Student: How does a nanobody grip a largely helical surface where exposed leucine and alanine lie among polar and charged side chains? That is the problem posed by a DUF4376 domain-containing protein from unclassified Idiomarina.

The target sequence, possibly one domain of the protein: MFTYIYQGNTYTNTDIAYMRNLGMDDEAIEAVHSQKEYELERANAGVRDECEKRITKHWSPIGQINAALGIYSAAEAQDCIDCINAHRSACNLLLERSDLLDVNYTDDAHWPSV

The starting nanobody: QVQLQESGGGLVQAGGSLRLSCVASGRIDDNNNMVWFRQAPGKERKFVAAIAYTLIVYAESVKGRFTISRDNAKNTVHLQMNSLKPEDTAVYYCHSYDVDTEEKYWGKGTQVTVSS

Predicted complex (target, then binder):
């Protein structure tokens, strides 16, 4: 959850009107929004890392290359493709959420069971 | 190119139900993430529900009240909204992401208004 401190109090609401009603000037509001965007960027990186971790748990990087090169059976190659695509779909879903900072993206509920 | 058209919005009293539909003009299949977002006036667009392959995900605020489903034969995604609350009032957008091409599509939105 994203939080900021203003005059010794902790807040979560980043709507411009709300923050102006607290007495924040434009510079303070911009600083809060910039920090939130930075934290979202880091969360996006974390989501991508989680996706890669989950894929490689089942298919090593070398295994993924071998599947693409046709070294495995057609069924095994398709299993690899399905795993990668399902995880990339889940990853993209998380990356499109504006509320990502309120989400525990490491929870299995956000990822395919394989 | 895929075009998305939402329908089924309207005015309903709190506790009521609505069923939204999103019809795609082009082919959609399991390679398309199908997502509902909503946006209240002056607020950021927020995630509601999605289907990504066999994975179905809901925002915490709608779990147990909303159900997303897909009808591939009709190129349609539905959002069944039950036990509606005034805080569900928003424009609801259908969104599609093609995992192969990485192309994104948005509908024009449908207004849902829940009166107290």
């Amino acid at each position: 959850m994203f939080t900021y401190i203003y005059q010794g109090n902790t807040y979560t609401n980043t709507d411009i009107a709300y923050m102006r009603n607290l007495g924040m000037d434009d510079e303070a509001i911009e600083a809060v929004h910039s920090q939130k965007e930075y934290e979202l960027e880091r969360a996006n990186a974390g989501v991508r890392d989680e996706c890669e971790k989950r894929i490689t748990k089942h298919w090593s990087p070398i295994g993924q290359i071998n599947a693409a090169l046709g070294i495995y059976s057609a069924a095994e190659a398709q299993d690899c493709i399905d795993c990668i695509n399902a995880h990339r779909s889940a990853c993209n879903l998380l990356l499109e959420r504006s509320d990502l900072l309120d989400v525990n993206y490491t929870d299995d509920a956000h990822w395919p069971s394989v | 190119q895929v075009q998305l058209q939402e329908s089924g919005g309207g005015l309903v009293q709190a506790g009521g139900s609505l069923r939204l539909s999103c019809v795609a003009s082009g082919r959609i299949d399991d390679n398309n993430n199908m997502v509902w977002f909503r946006q209240a006036p002056g607020k950021e667009r927020k995630f509601v529900a999605a289907i990504a392959y066999t994975l179905i995900v809901y925002a915490e605020s709608v779990k147990g009240r909303f159900t997303i489903s897909r009808d591939n034969a009709k190129n349609t995604v539905h959002l069944q909204m039950n036990s509606l609350k005034p805080e569900d009032t928003a424009v609801y957008y259908c969104h599609s992401y093609d995992v192969d091409t990485e192309e994104k599509y948005w509908g024009k939105g449908t207004q849902v208004t829940v009166s107290s």

Tutor: It has to cover the nonpolar patches while giving any buried polar group a partner. The structures and binding effects here are all predictions and may be mistaken. Residues are numbered sequentially along each chain, without an antibody scheme. Each design is compared with the parent, the best one so far.

Student: What does Y53F/K104H do?

Tutor: It is predicted to be severely damaging. In the parent, Y53 in CDR2 rests against target A86, and K104 in CDR3 forms a salt bridge with target E96. The variant has no reliable placement. Histidine is shorter than lysine and mostly neutral, so losing that bridge is a plausible cause, though the missing tyrosine hydroxyl could also matter.

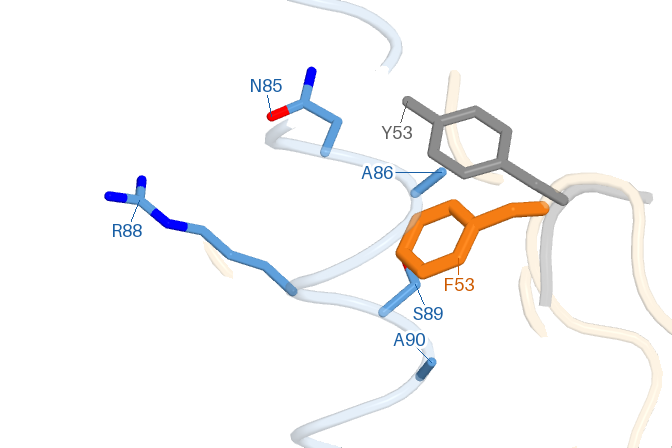
Y53F laid onto the parent's pose near target A86 and S89, with the old side chain gray, the new one orange and target residues blue. Each close-up shows one of several predicted models, with close polar atoms joined by dashes; some don't hold up in repeat predictions, and the text doesn't count them.

Student: And N33Y/Y97R?

Tutor: By the model, this design is far less likely to bind. N33 in CDR1 hydrogen-bonds to target S89, including its backbone, while Y97 in CDR3 leans on target N92. With both replaced, no convincing complex emerges. Tyrosine may be too large for asparagine's close polar contacts, but the two effects cannot be separated.

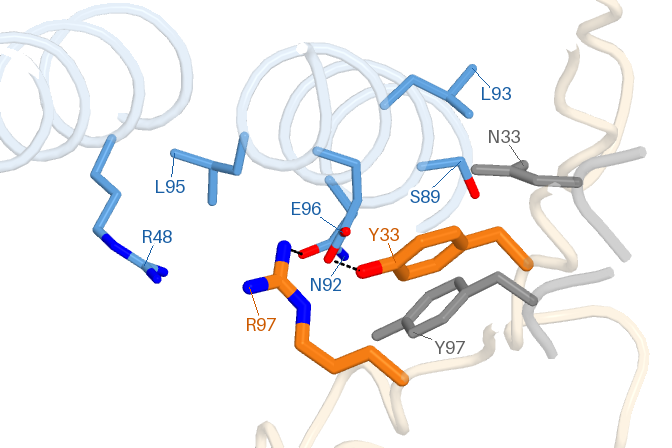
N33Y/Y97R near target S89, N92, L93 and E96.

Student: How does L55N/Y97D fare?

Tutor: The pair is predicted to be very damaging, and the binder's position becomes uncertain. L55 in CDR2 normally lies against target H110 and W111, rings that suit a nonpolar neighbor better than an amide. Aspartate at binder position 97 also brings negative charge near target E96. Either could be responsible.

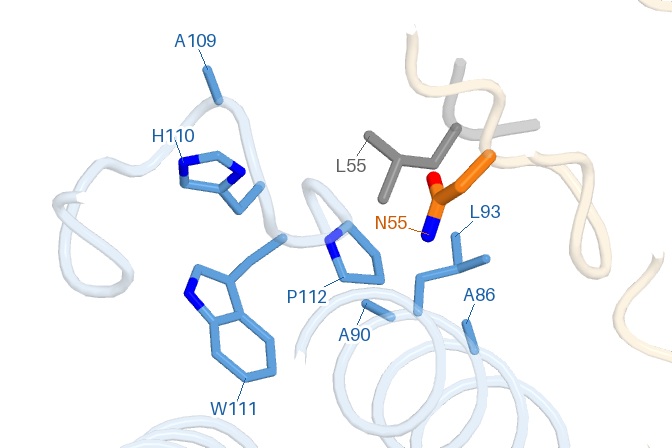
L55N near target H110, W111 and P112.

Student: What about Y97S alone?

Tutor: It is predicted to be advantageous, and becomes the parent. Where tyrosine only pressed against target N92, serine hydrogen-bonds to both N92 and E96. Binder V99 also reaches target N92 and binder D100 gains a salt bridge with target R88, although binder N33 loses one hydrogen bond to target S89. Removing the ring probably lets CDR3 settle closer to the helix.

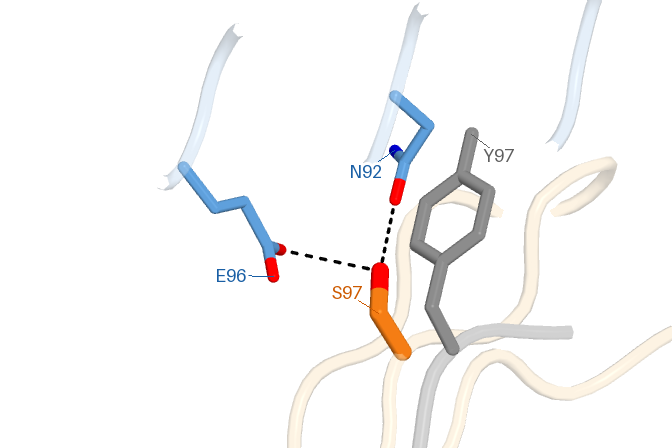
Y97S beside target N92 and E96.

Student: What happens with Y53I/T54S in CDR2?

Tutor: This is predicted to be tolerated, with no real gain, so the parent stays. Y53 in this parent hydrogen-bonds to target D82 and touches N85 and A86. Isoleucine gives up the bond but keeps that packing and adds target S89. Binder position 54 goes from no steady contact to grazing target A86 and P112. Gains and losses appear to balance, so the tyrosine seems dispensable here.

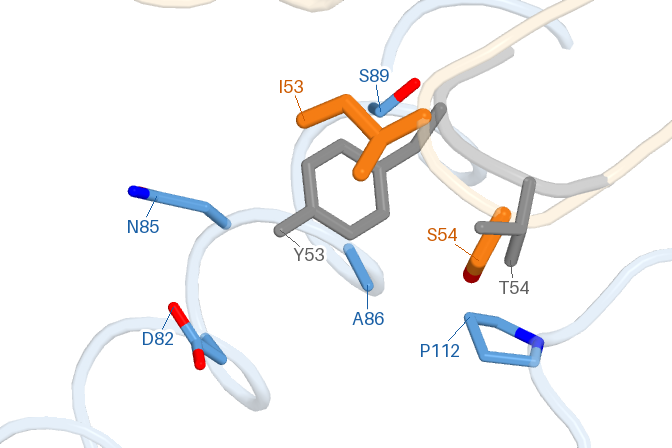
Y53I/T54S with target D82, N85, A86, S89 and P112.

Student: And D29S/A52N?

Tutor: The design is more likely to bind, by the model, and both mutations carry forward. Position 29 in CDR1 has no steady target contact before or after. In CDR2, A52 sat against target S89 and L93, whereas asparagine only brushes those and A90. Binder Y53 loses its contacts, while binder N31 gains packing on target N85 and a backbone hydrogen bond to target S89. The benefit may come from loop rearrangement, and neither mutation can take sole credit.

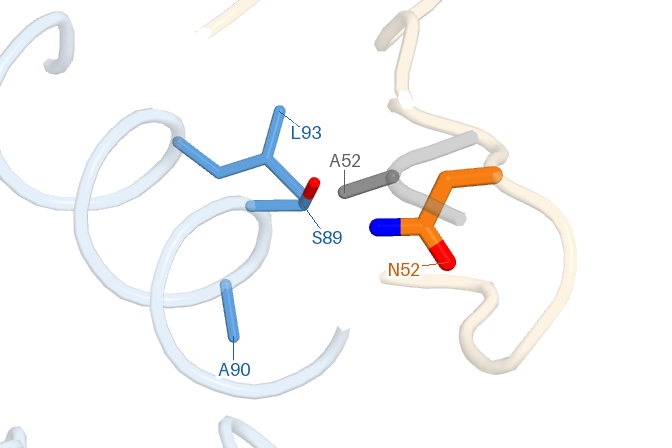
A52N near target S89, A90 and L93.

Student: What does S97D do to this parent?

Tutor: It is predicted to be highly damaging. The serine's hydrogen bonds to target N92 and E96 give way to a complex with no dependable arrangement. Aspartate normally cannot donate a hydrogen bond, and its charge would probably repel E96.

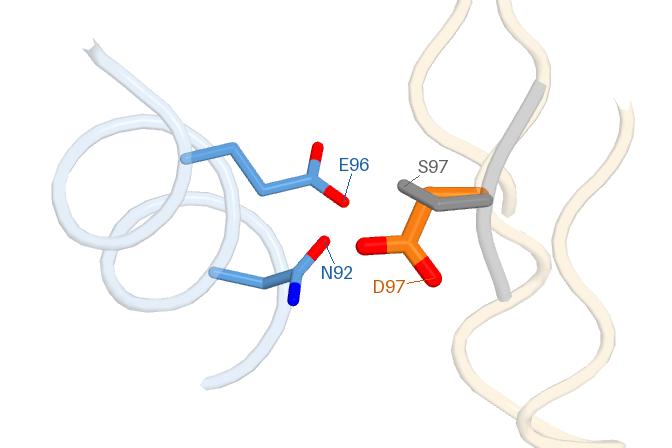
S97D laid onto the parent's pose beside target N92 and E96.

Student: And restoring the tyrosine with S97Y?

Tutor: The model makes that much less likely to bind. The ring rests on target N92, both serine hydrogen bonds disappear, and the binder shifts. Binder L55 leaves target P112, V99 leaves target N92, and D100 loses its bridge to target R88. Bulk here seems to disturb contacts well beyond its own.

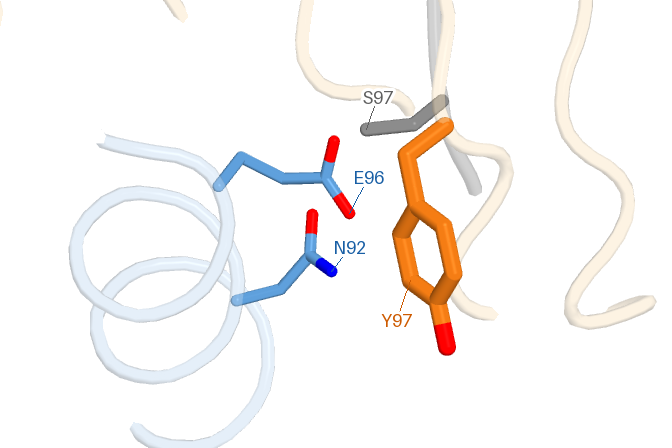
S97Y beside target N92 and E96.

Student: What about V99E in CDR3?

Tutor: It is predicted to be strongly damaging. Valine packs against target R88 and N92. Glutamate keeps touching N92 and hydrogen-bonds to it, but makes no salt bridge with R88. Binder N31 and N33 lose their backbone-mediated hydrogen bonds to target S89, and new contacts elsewhere, including binder E44 with target T14, evidently do not compensate. A new hydrogen bond can cost better ones.

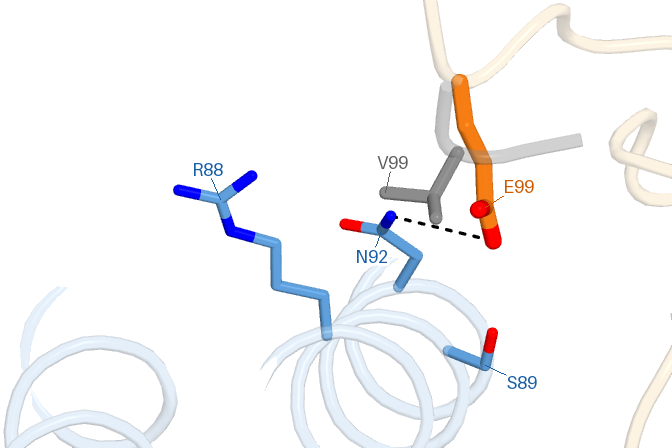
V99E near target R88, S89 and N92.

Student: How does V35F/L55P compare?

Tutor: This design is less likely to bind, by the model. In CDR1, phenylalanine packs against target L93 and E96, where valine hardly reached L93. But leucine covered target A90, H110, W111 and P112, and proline merely skims L93. Binder N31 loses its contacts too. Uncovering that patch may outweigh the added packing, although neither mutation is seen alone.

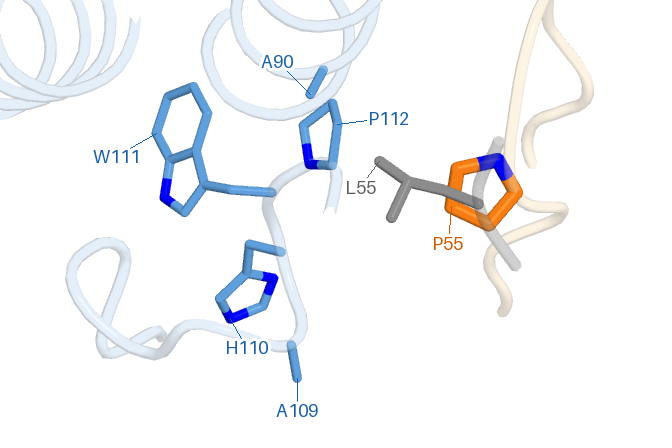
L55P near target A90, H110, W111 and P112.

Student: And V99D/K104R?

Tutor: The combination is predicted to be severely damaging, leaving no credible bound position. The parent's valine packing on target R88 and N92 and its lysine bridge to target E96 are altered together. Arginine keeps the charge but changes the geometry. The result with V99E makes aspartate a suspect, without clearing arginine.

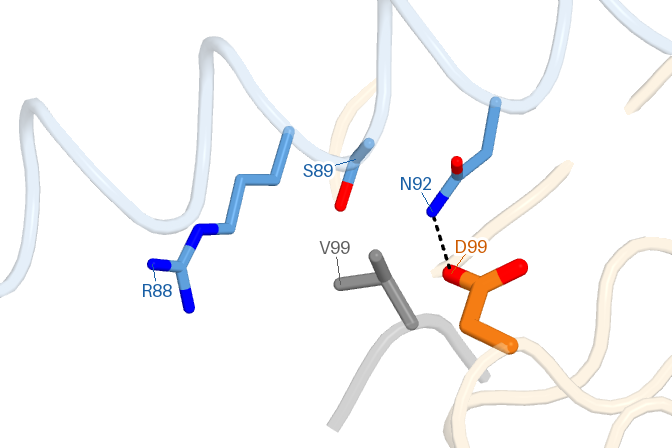
V99D near target R88, S89 and N92.

Student: What does A59L/D100S do?

Tutor: It is predicted to be advantageous, and this is now the parent. At the end of CDR2, alanine grazed target R97, and leucine lightly touches target R97 and D99. In CDR3, serine gives up aspartate's bridge to target R88 and makes no steady contact. Binder V99 gains target S89, while binder S97 loses its bond to target E96. These contacts do not explain the gain, but they suggest the R88 bridge is optional.

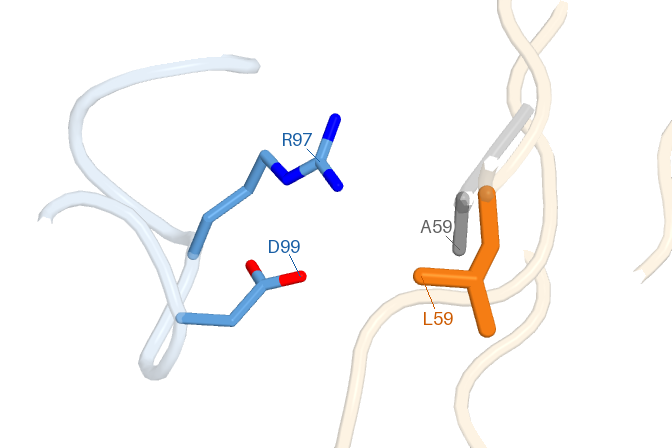
A59L near target R97 and D99.

Student: And A50S in CDR2?

Tutor: The model finds it less likely to bind. Both side chains sit against target L93. Binder V35 and F47 gain contact with that leucine, but binder N33 loses it and binder L55 leaves target P112. A hydroxyl against a nonpolar surface probably sheds water without finding a replacement partner.

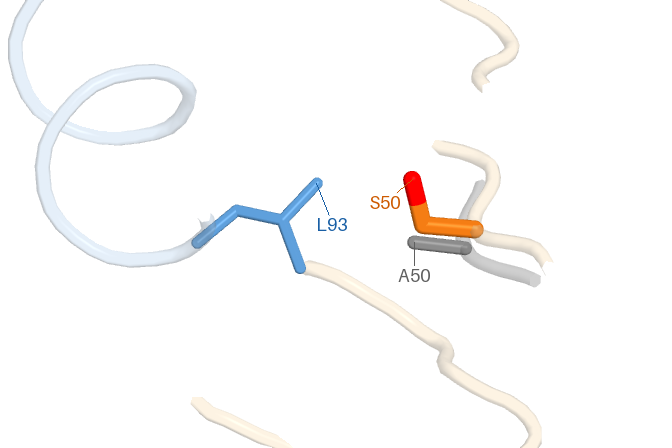
A50S against target L93.

Student: What about S97I?

Tutor: That is predicted to be very damaging. The hydrogen bond to target N92 is replaced by packing against target E96, a poor partner for a hydrocarbon. Despite some new contacts elsewhere, binder V99 leaves target N92 and L55 leaves target P112, just as with tyrosine. The position seems to need something small, neutral and able to hydrogen-bond.

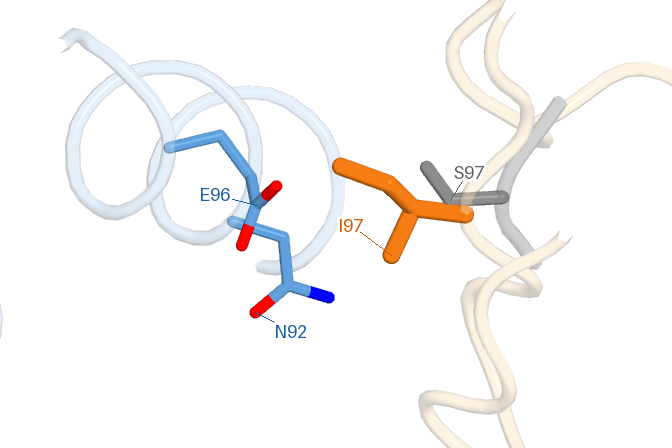
S97I beside target N92 and E96.

Student: How does N52D fare?

Tutor: By the model, it is far less likely to bind. Asparagine only brushes target S89, A90 and L93, yet with aspartate there is no trustworthy complex. The two are nearly the same shape, which points to the cost of partly burying a charge, or to losing the amide's hydrogen-bond donor.

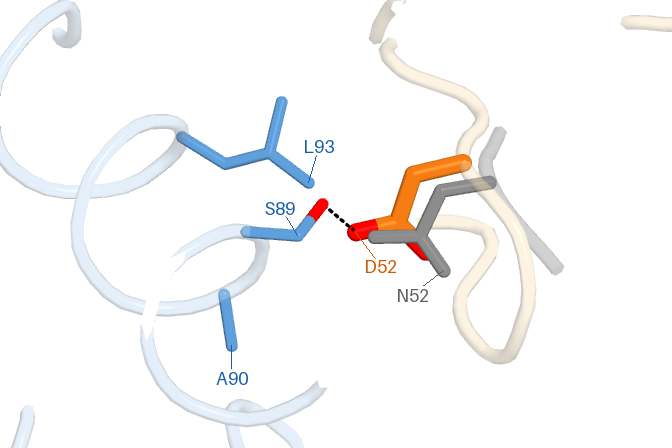
N52D near target S89, A90 and L93.

Student: And N52W?

Tutor: It is predicted to be highly damaging, and the binder finds no settled position. Tryptophan is uncharged, so size is the likelier problem. Asparagine's light contact with target S89, A90 and L93 need not mean there is room for a double ring.

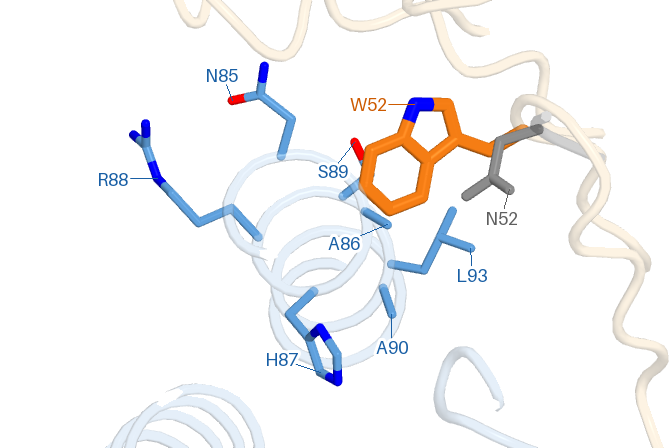
N52W laid onto the parent's pose near target A86, S89, A90 and L93.

Student: What happens with N52H/K104Q?

Tutor: This pair is much less likely to bind, by the model, and yields no reliable arrangement. Histidine puts a ring where asparagine skimmed the target helix, and glutamine removes the charge that paired with target E96. Crowding, the lost salt bridge or both could account for it.

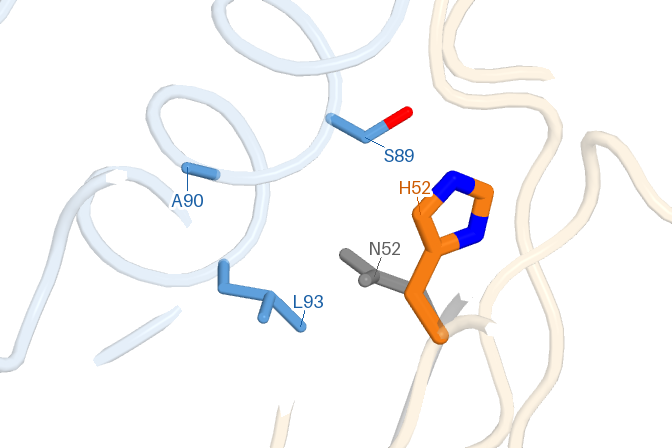
N52H laid onto the parent's pose near target S89, A90 and L93.

Student: Which design is best overall?

Tutor: The one carrying D29S/A52N/A59L/Y97S/D100S. By the model, it is far more likely to bind than the starting nanobody, and its interface is confidently predicted.

Its sequence: QVQLQESGGGLVQAGGSLRLSCVASGRISDNNNMVWFRQAPGKERKFVAAINYTLIVYLESVKGRFTISRDNAKNTVHLQMNSLKPEDTAVYYCHSSDVSTEEKYWGKGTQVTVSS

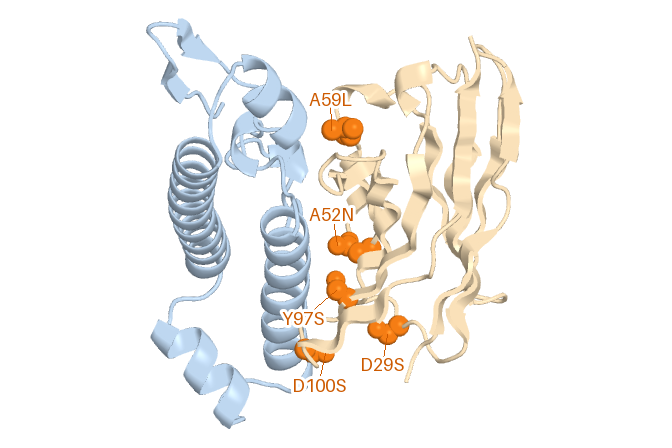
The final complex, with the target pale blue, the binder pale orange and the side chains that differ from the start as orange spheres.

Student: So what does this target want from a binder?

Tutor: The predictions favor a close fit along the target helix from R88 to E96. Binder N31 and N33 hydrogen-bond to target S89, a small neutral serine at binder position 97 bonds to target N92, and nonpolar V99 packs against target R88, S89 and N92. Target L93 is best met by binder A50, with a compact, uncharged residue at position 52.

Binder H95 and K104 engage target E96, and binder L55 covers target W111 and P112. Keeping K104 and L55 looks prudent, although they are only ever changed alongside other mutations. The framework adds a salt bridge from K43 to target D15, a backbone bond from R45 to target S98, and packing of F47 on target R97.

On the binder, the predictions argue against acidic residues at 52, 97 and 99, bulky ones at 52 and 97, and a hydroxyl at 50. They favor side chains that leave the neighboring contacts intact over those that add one contact at the expense of the rest.